Side-chain recognition between a minibinder and Rab-18

The target is Ras-related protein Rab-18, with the sequence: MDEDVLTTLKILIIGESGVGKSSLLLRFTDDTFDPELAATIGVDFKVKTISVDGNKAKLAIWVRAFKMYFENIKLYFLRMQKLIFYDVTRRDTFVKLDNWLNELETYCTRNDIVNMLVGNKIDKENREVDRNEGLKFARKHSMLFIEASAKTCDGVQCAFEELVEKIIQTPGLWESENQNKGVKLSHREEGQGGGACGGYCSVL

The starting minibinder, 73 residues long, is: ESVFERFVNAMALIAVKRYGRKHGLDPDGMDPEDYSDEEIDQMMKDVGLPFSVFDRAFNAAIEGDDAAIKALL

Backbone model:
């Protein structure tokens, strides 16, 4: 049974305050959008099981800025697969990505960790960061890239599905999480729909 | 107690108990509350906790599985 080979994947969501990390997580896990409630509740951890290419993956998802923890625990968290957020309407959150990436590179010695850059809040009118700027930055740092909105659902499901799919496709990475399970890459182009936030996905 | 707090507390307990065992001390007398965060960090480094122990403790904290934590001591 598929339940006998369920793998827990640990995902970290990071980025500047106010870029919509918790709202996007709540959209993904609960299919709700209430940014005032998300800020009040202070959502910092969620679990959701998804299926990608016939493999069930239990996602344990953190939303945190690292602060005062044991250094060995901080090192453990910084080796997780990551969604790295900025707000397309606030250029300062994009400019600060260099600081985030420098910190991550200091703590991570593995080159097989999958990271995705997420340009959030694309539903808003006052965009300051063009999509192409985000894409070029992601390519420079060997990251996946997607734009998203928790309000419109755009990119929300795809962010997590594409991250997981890339993990499955990375040699050795899925096998350490899922014992002896071999996974063959299926090429994906466009149009993988489903659910409230289903839709168009592209892999960079 | 949050999942993160359970995980941190579990890792501190694992570190202290394994440190005591490694250095010939009585693990039952080793309590994380008796040590500073810096001392516990050094114990983690000293015993050389593998990444798999962090993973197993984190999964146990998610599930609330105290038996799984005890198995890691």

All structures and effects on binding described here are computed, and none has been measured.

The first mutant, M44R+E63D, is predicted to bind more weakly than the starting design, which remains the baseline. Binder M44, in helix 2, rests against target F70 and N72, while E63, in helix 3, forms a salt bridge with target K58. Arginine brings charge to a largely nonpolar contact, and aspartate shortens the reach toward the lysine. Either could be costly, but the mutant has no reliable modelled pose, and the two effects cannot be separated.

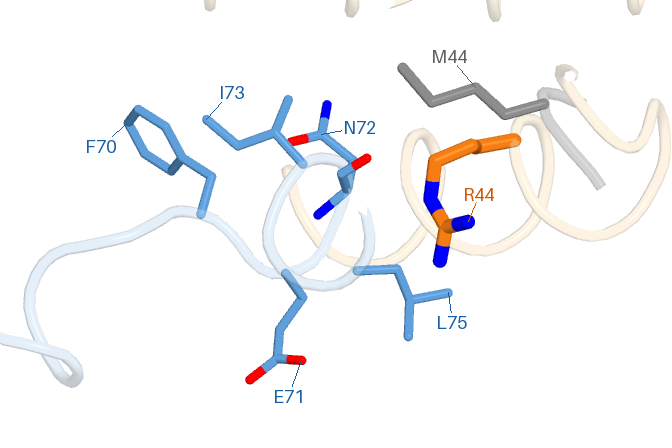
The M44R edit near target F70, E71 and N72, with the old side chain in gray, the new one in orange and target residues in blue. These views use one predicted model apiece and draw its polar contacts as dashes; the text counts only contacts that most of the models share.

D41F+N59Q is also computed to be unfavorable. In the baseline, binder D41 hydrogen-bonds to the backbone of target E71 and N72, and binder N59 to target K10. Phenylalanine cannot replace the hydrogen bonds of a carboxylate, and glutamine moves the amide one carbon farther out. The placement of this mutant is uncertain, so both are only possible causes.

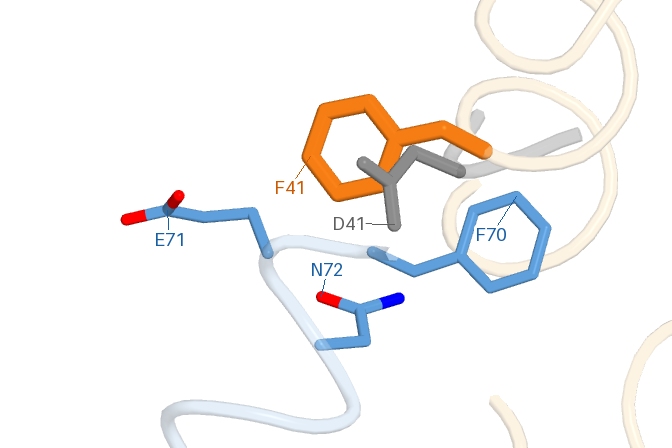
The D41F edit beside target F70, E71 and N72.

F58V is expected to enhance affinity and becomes the baseline. The phenylalanine in helix 3 lies against target K10, W62 and M80. Valine keeps the first two and exchanges M80 for Y76, while binder F51 gains a contact with target L75. Removing the rigid ring may let the helix settle more comfortably while keeping the position nonpolar.

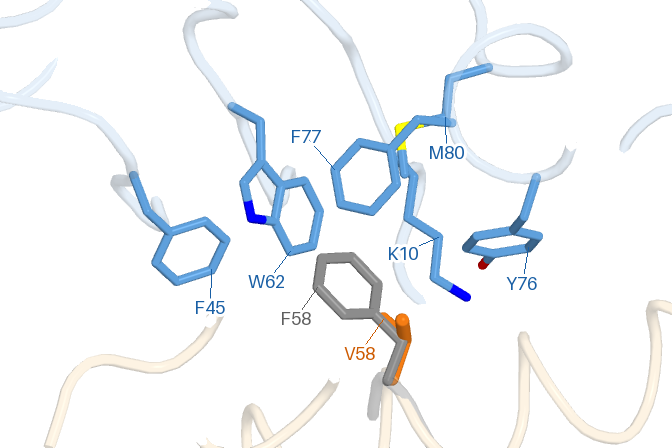
The F58V edit among target K10, W62, Y76 and M80.

Added to this baseline, F54N is predicted to tighten binding and is carried forward. Binder F54, also in helix 3, touches target N72, I73 and Y76. Asparagine gives up I73 but stays against Y76 and hydrogen-bonds to N72. Nearby, binder K45 gains a salt bridge with target E71, although binder D41 loses hydrogen bonds to target N72. The exchange suggests that a polar partner for N72 is worth more here than a broad hydrophobic surface.

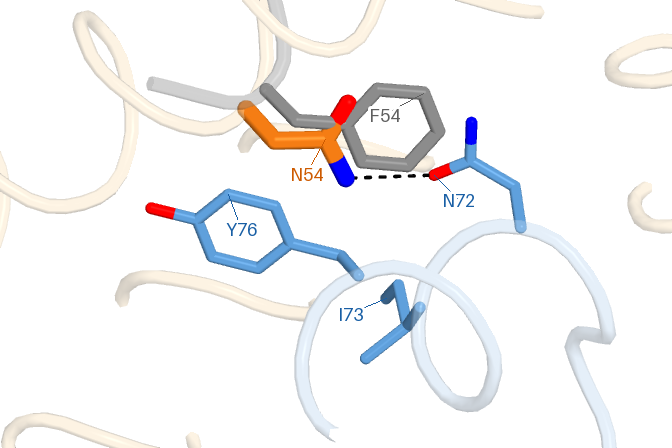
The F54N edit facing target N72, I73 and Y76.

The V58Q mutant is predicted to bind much more weakly. In the current baseline, the valine's packing partner is target W62. Glutamine would bring an amide to this aromatic surface, where it may shed water without finding compensating hydrogen bonds. This is an inference from chemistry, since the mutant cannot be positioned with confidence.

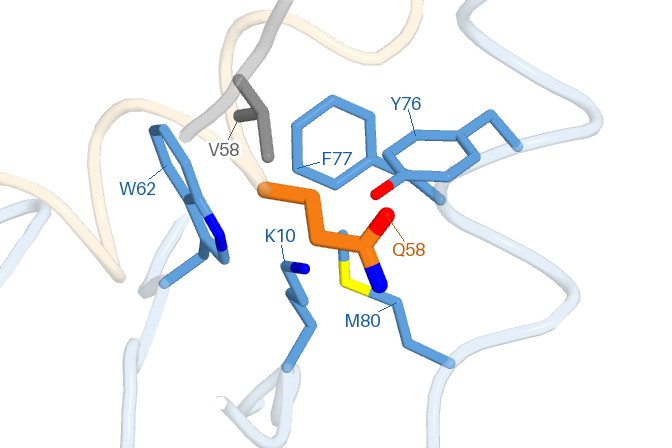
The V58Q edit, overlaid on the earlier design's pose, with target W62, Y76 and F77.

D41V is computed to be strongly unfavorable. The aspartate in helix 2 now touches target Y69 and F70 and hydrogen-bonds to the backbone of E71, whereas valine retains only the F70 contact. The binder shifts, and a hydrogen bond from the backbone of its loop residue L49 to target N72 disappears. The carboxylate probably helps fix the position of the helix, which a hydrocarbon side chain cannot do in the same way.

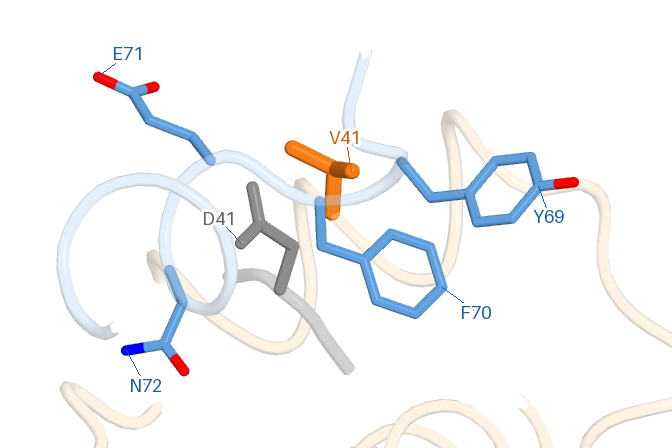
The D41V edit with target Y69, F70, E71 and N72.

D41E+V58M is predicted to bind more tightly, and both edits enter the baseline. Glutamate preserves the contact with target F70 and the hydrogen bond to the E71 backbone, though it lies close to the like charge of E71. Methionine reaches beyond target W62 to K10, Y76 and F77, and binder V8 gains a contact with target Y69. A flexible nonpolar chain plausibly fits among these rings better than a short, branched one, but the gain belongs to the pair, as neither edit is tested alone.

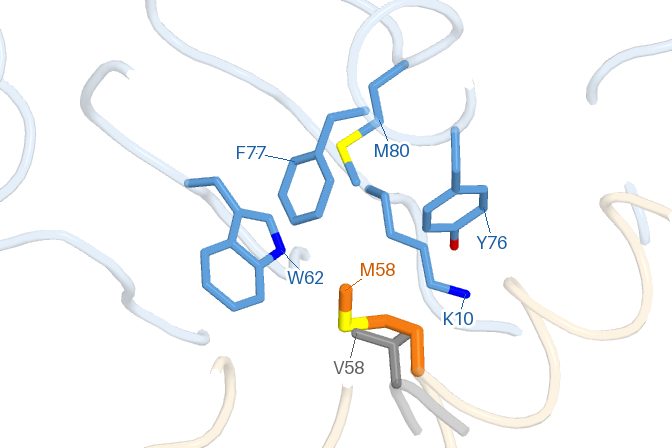
The V58M edit among target K10, W62, Y76 and F77.

The reversion N54F is expected to reduce affinity greatly. The ring again lies against target N72, I73 and Y76, but the side-chain hydrogen bond to N72 is gone. So are the bond from the binder's L49 backbone to that same residue and the contact of binder F51 with target L75. Asparagine appears to support a small polar network that the added packing does not replace.

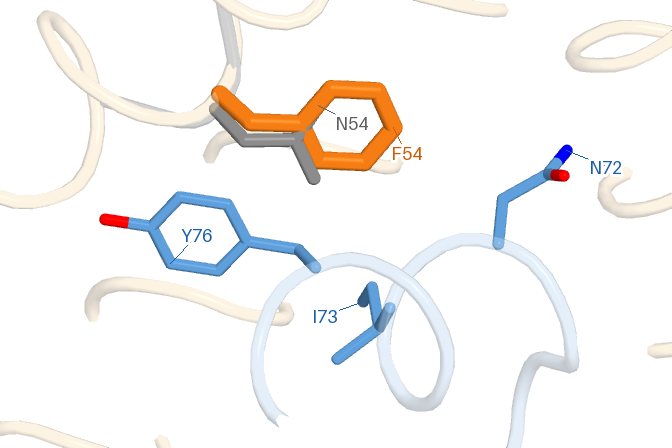
The N54F edit beside target N72, I73 and Y76.

For N54A+M58L, the prediction is much weaker binding. Alanine still touches target Y76, but target N72 loses its hydrogen bonds to both binder position 54 and the L49 backbone. Leucine keeps target K10, W62 and Y76 without reaching F77 as methionine does. Both the polar network and the aromatic packing are thinned, and the share due to each edit is unknown.

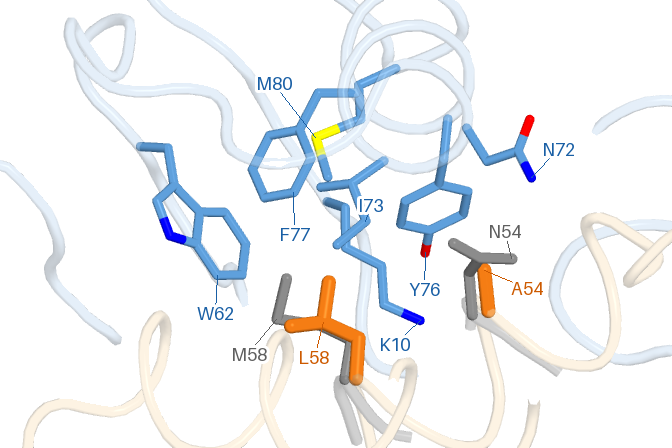
The N54A+M58L edits with target K10, W62, N72, Y76 and F77.

V8L leaves predicted binding about the same, and the baseline keeps valine. This helix 1 residue contacts target Y69 and I73, whereas leucine contacts Y69 and F70. Binder F4 also loses touch with target F66. One nonpolar contact seems to substitute for another, suggesting some freedom of shape at this position.

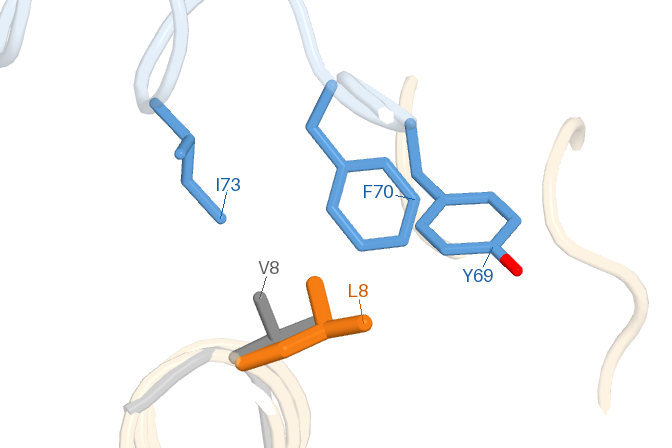
The V8L edit near target Y69, F70 and I73.

I40V is likewise computed to be neutral and is not retained. Isoleucine and valine both rest on target F70 from helix 2. Both are nonpolar and branched at the beta carbon, and the extra carbon of isoleucine apparently adds little to the contact with this ring.

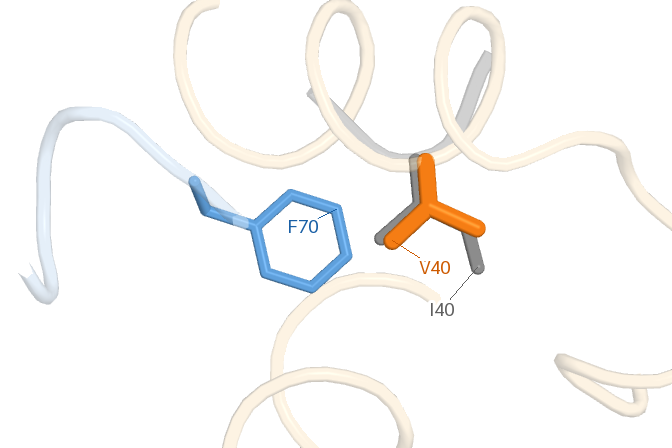
The I40V edit next to target F70.

F7R is expected to reduce affinity sharply. Binder F7, in helix 1, sits against target I73, Y76 and F77, a hydrophobic face well matched to an aromatic ring. No dependable pose emerges for the mutant, but burying a charged guanidinium group there, with no acid among those partners, would probably be costly.

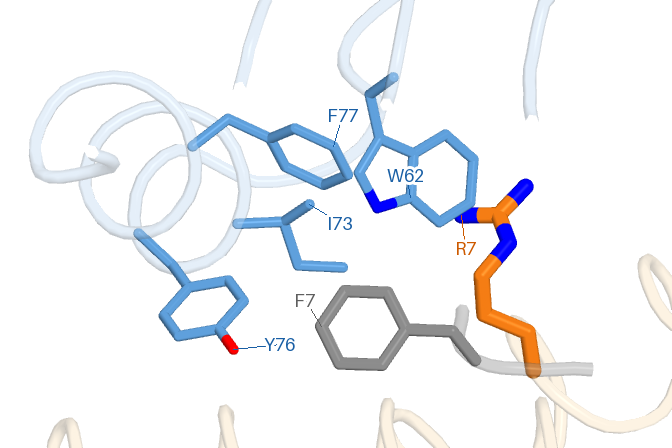
The F7R edit, overlaid on the earlier design's pose, with target I73, Y76 and F77.

The N54I mutant is predicted to bind more weakly. Isoleucine maintains the contact with target Y76 but cannot hydrogen-bond to N72, and the bond from the binder's L49 backbone is lost once more. Because isoleucine is closer to asparagine in size than phenylalanine is, the result points to the missing amide, and not simply to excess bulk.

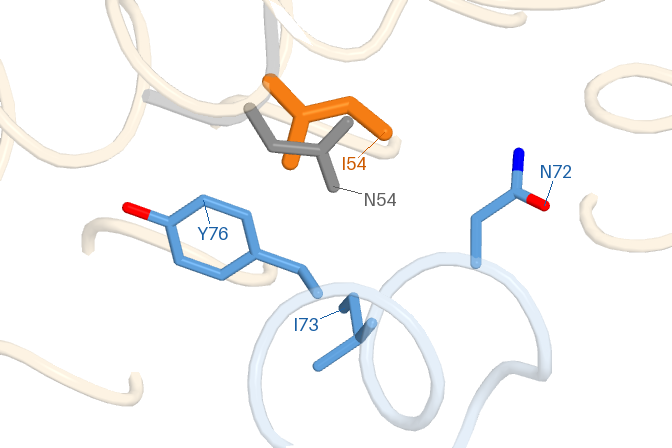
The N54I edit facing target N72, I73 and Y76.

F4Y+N54F is computed to be unfavorable. Tyrosine keeps the contacts of binder F4 with target W62, F66 and F77 and adds a hydrogen bond to the backbone of target K67. Phenylalanine at binder position 54 again touches target I73, while both hydrogen bonds to target N72 are lost. The penalty is smaller than for N54F alone, so the tyrosine may partly compensate, but it is not tested alongside N54. Neither edit is kept.

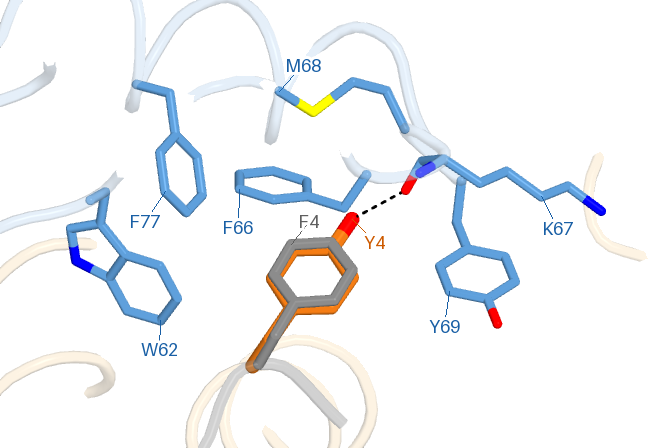
The F4Y edit with target W62, F66, K67 and F77.

With I62W, the binder is predicted to bind far more weakly. Its isoleucine in helix 3 touches only target F45, whereas tryptophan spreads across target T8, F45, V47, K58 and A60. Elsewhere, binder M58 gains target M80 and binder F4 loses target F66. These contacts do not explain so large a penalty. The indole may be too bulky to sit comfortably on the target's strands.

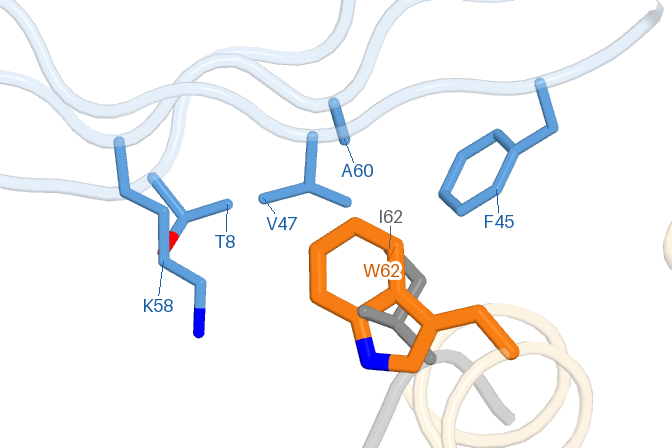
The I62W edit with target T8, F45, V47, K58 and A60.

V8Y is expected to leave affinity essentially unchanged, so valine stays. Where valine touches target Y69 and I73, tyrosine lies against M68, F70 and I73 and hydrogen-bonds to the Y69 backbone. The added interactions bring no net predicted benefit, perhaps because ordering this target loop or stripping water from it offsets them.

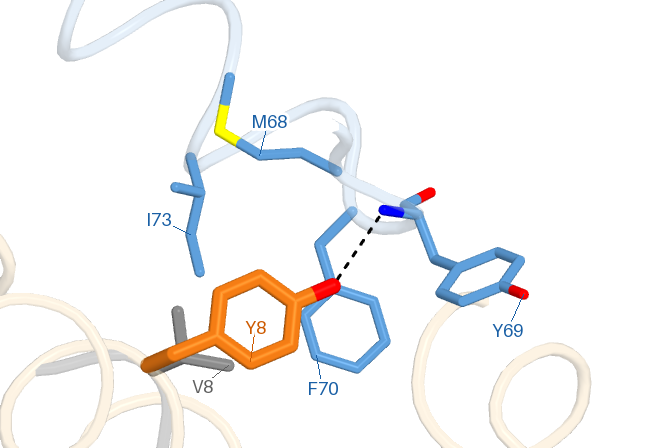
The V8Y edit near target M68, Y69, F70 and I73.

F51M+D55N is computed to be highly unfavorable. In the baseline, binder F51 lies against target L75, Y76 and R79, while binder D55 forms a salt bridge with target K10 and a hydrogen bond with Y76. Methionine instead touches target R79 and L173, and asparagine touches target T8 and hydrogen-bonds to K10 without the charge pairing. The binder moves, and its F7 loses target I73 and F77. The original pair probably holds helix 3 against Y76, although their separate roles are unresolved.

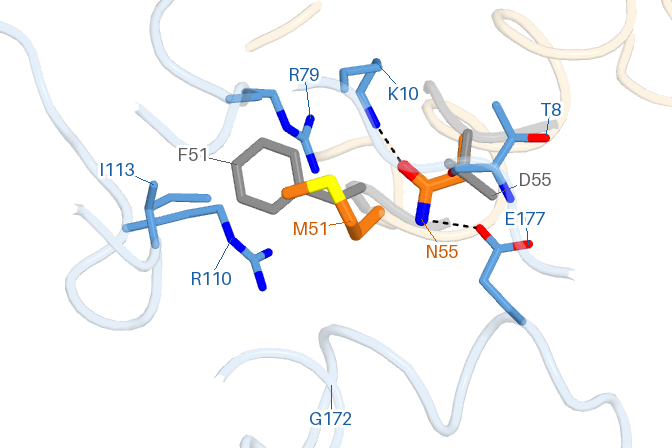
The F51M+D55N edits, with the old binder overlaid on the new pose, near target T8, K10 and R79.

The best design overall carries D41E+F54N+F58M relative to the start and is predicted to bind much more tightly, with a confidently modelled interface. Its sequence is: ESVFERFVNAMALIAVKRYGRKHGLDPDGMDPEDYSDEEIEQMMKDVGLPFSVNDRAMNAAIEGDDAAIKALL

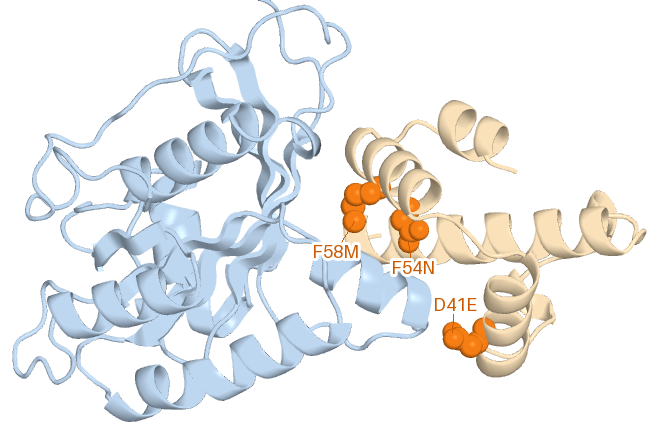
The final complex, with the target in pale blue, the binder in pale orange and the side chains that differ from the start as orange spheres.

The predictions favor a binder that covers the hydrophobic surface of Rab-18 around W62, I73, Y76 and F77 with well-fitted nonpolar side chains. Binder positions 4 and 7 supply aromatic rings. At binder position 58, valine is preferred to phenylalanine or glutamine, and methionine does better still in combination with E41. Binder F51 and D55 are best kept together, one packing on target Y76 and the other linking it to target K10.

Beside this surface, the predictions favor specific polar contacts: an acidic side chain at binder position 41 for the backbone of target E71, and asparagine at position 54 for target N72, accompanied by the binder's L49 backbone. Binder M44, N59 and E63 retain their contacts with target F70, K10 and K58, respectively, though their individual importance is untested. Binder position 8 tolerates leucine or tyrosine, and position 40 tolerates valine. The changes to avoid are arginine at position 7, glutamine at 58, nonpolar replacements at 41 or 54, and tryptophan in place of the compact isoleucine at 62.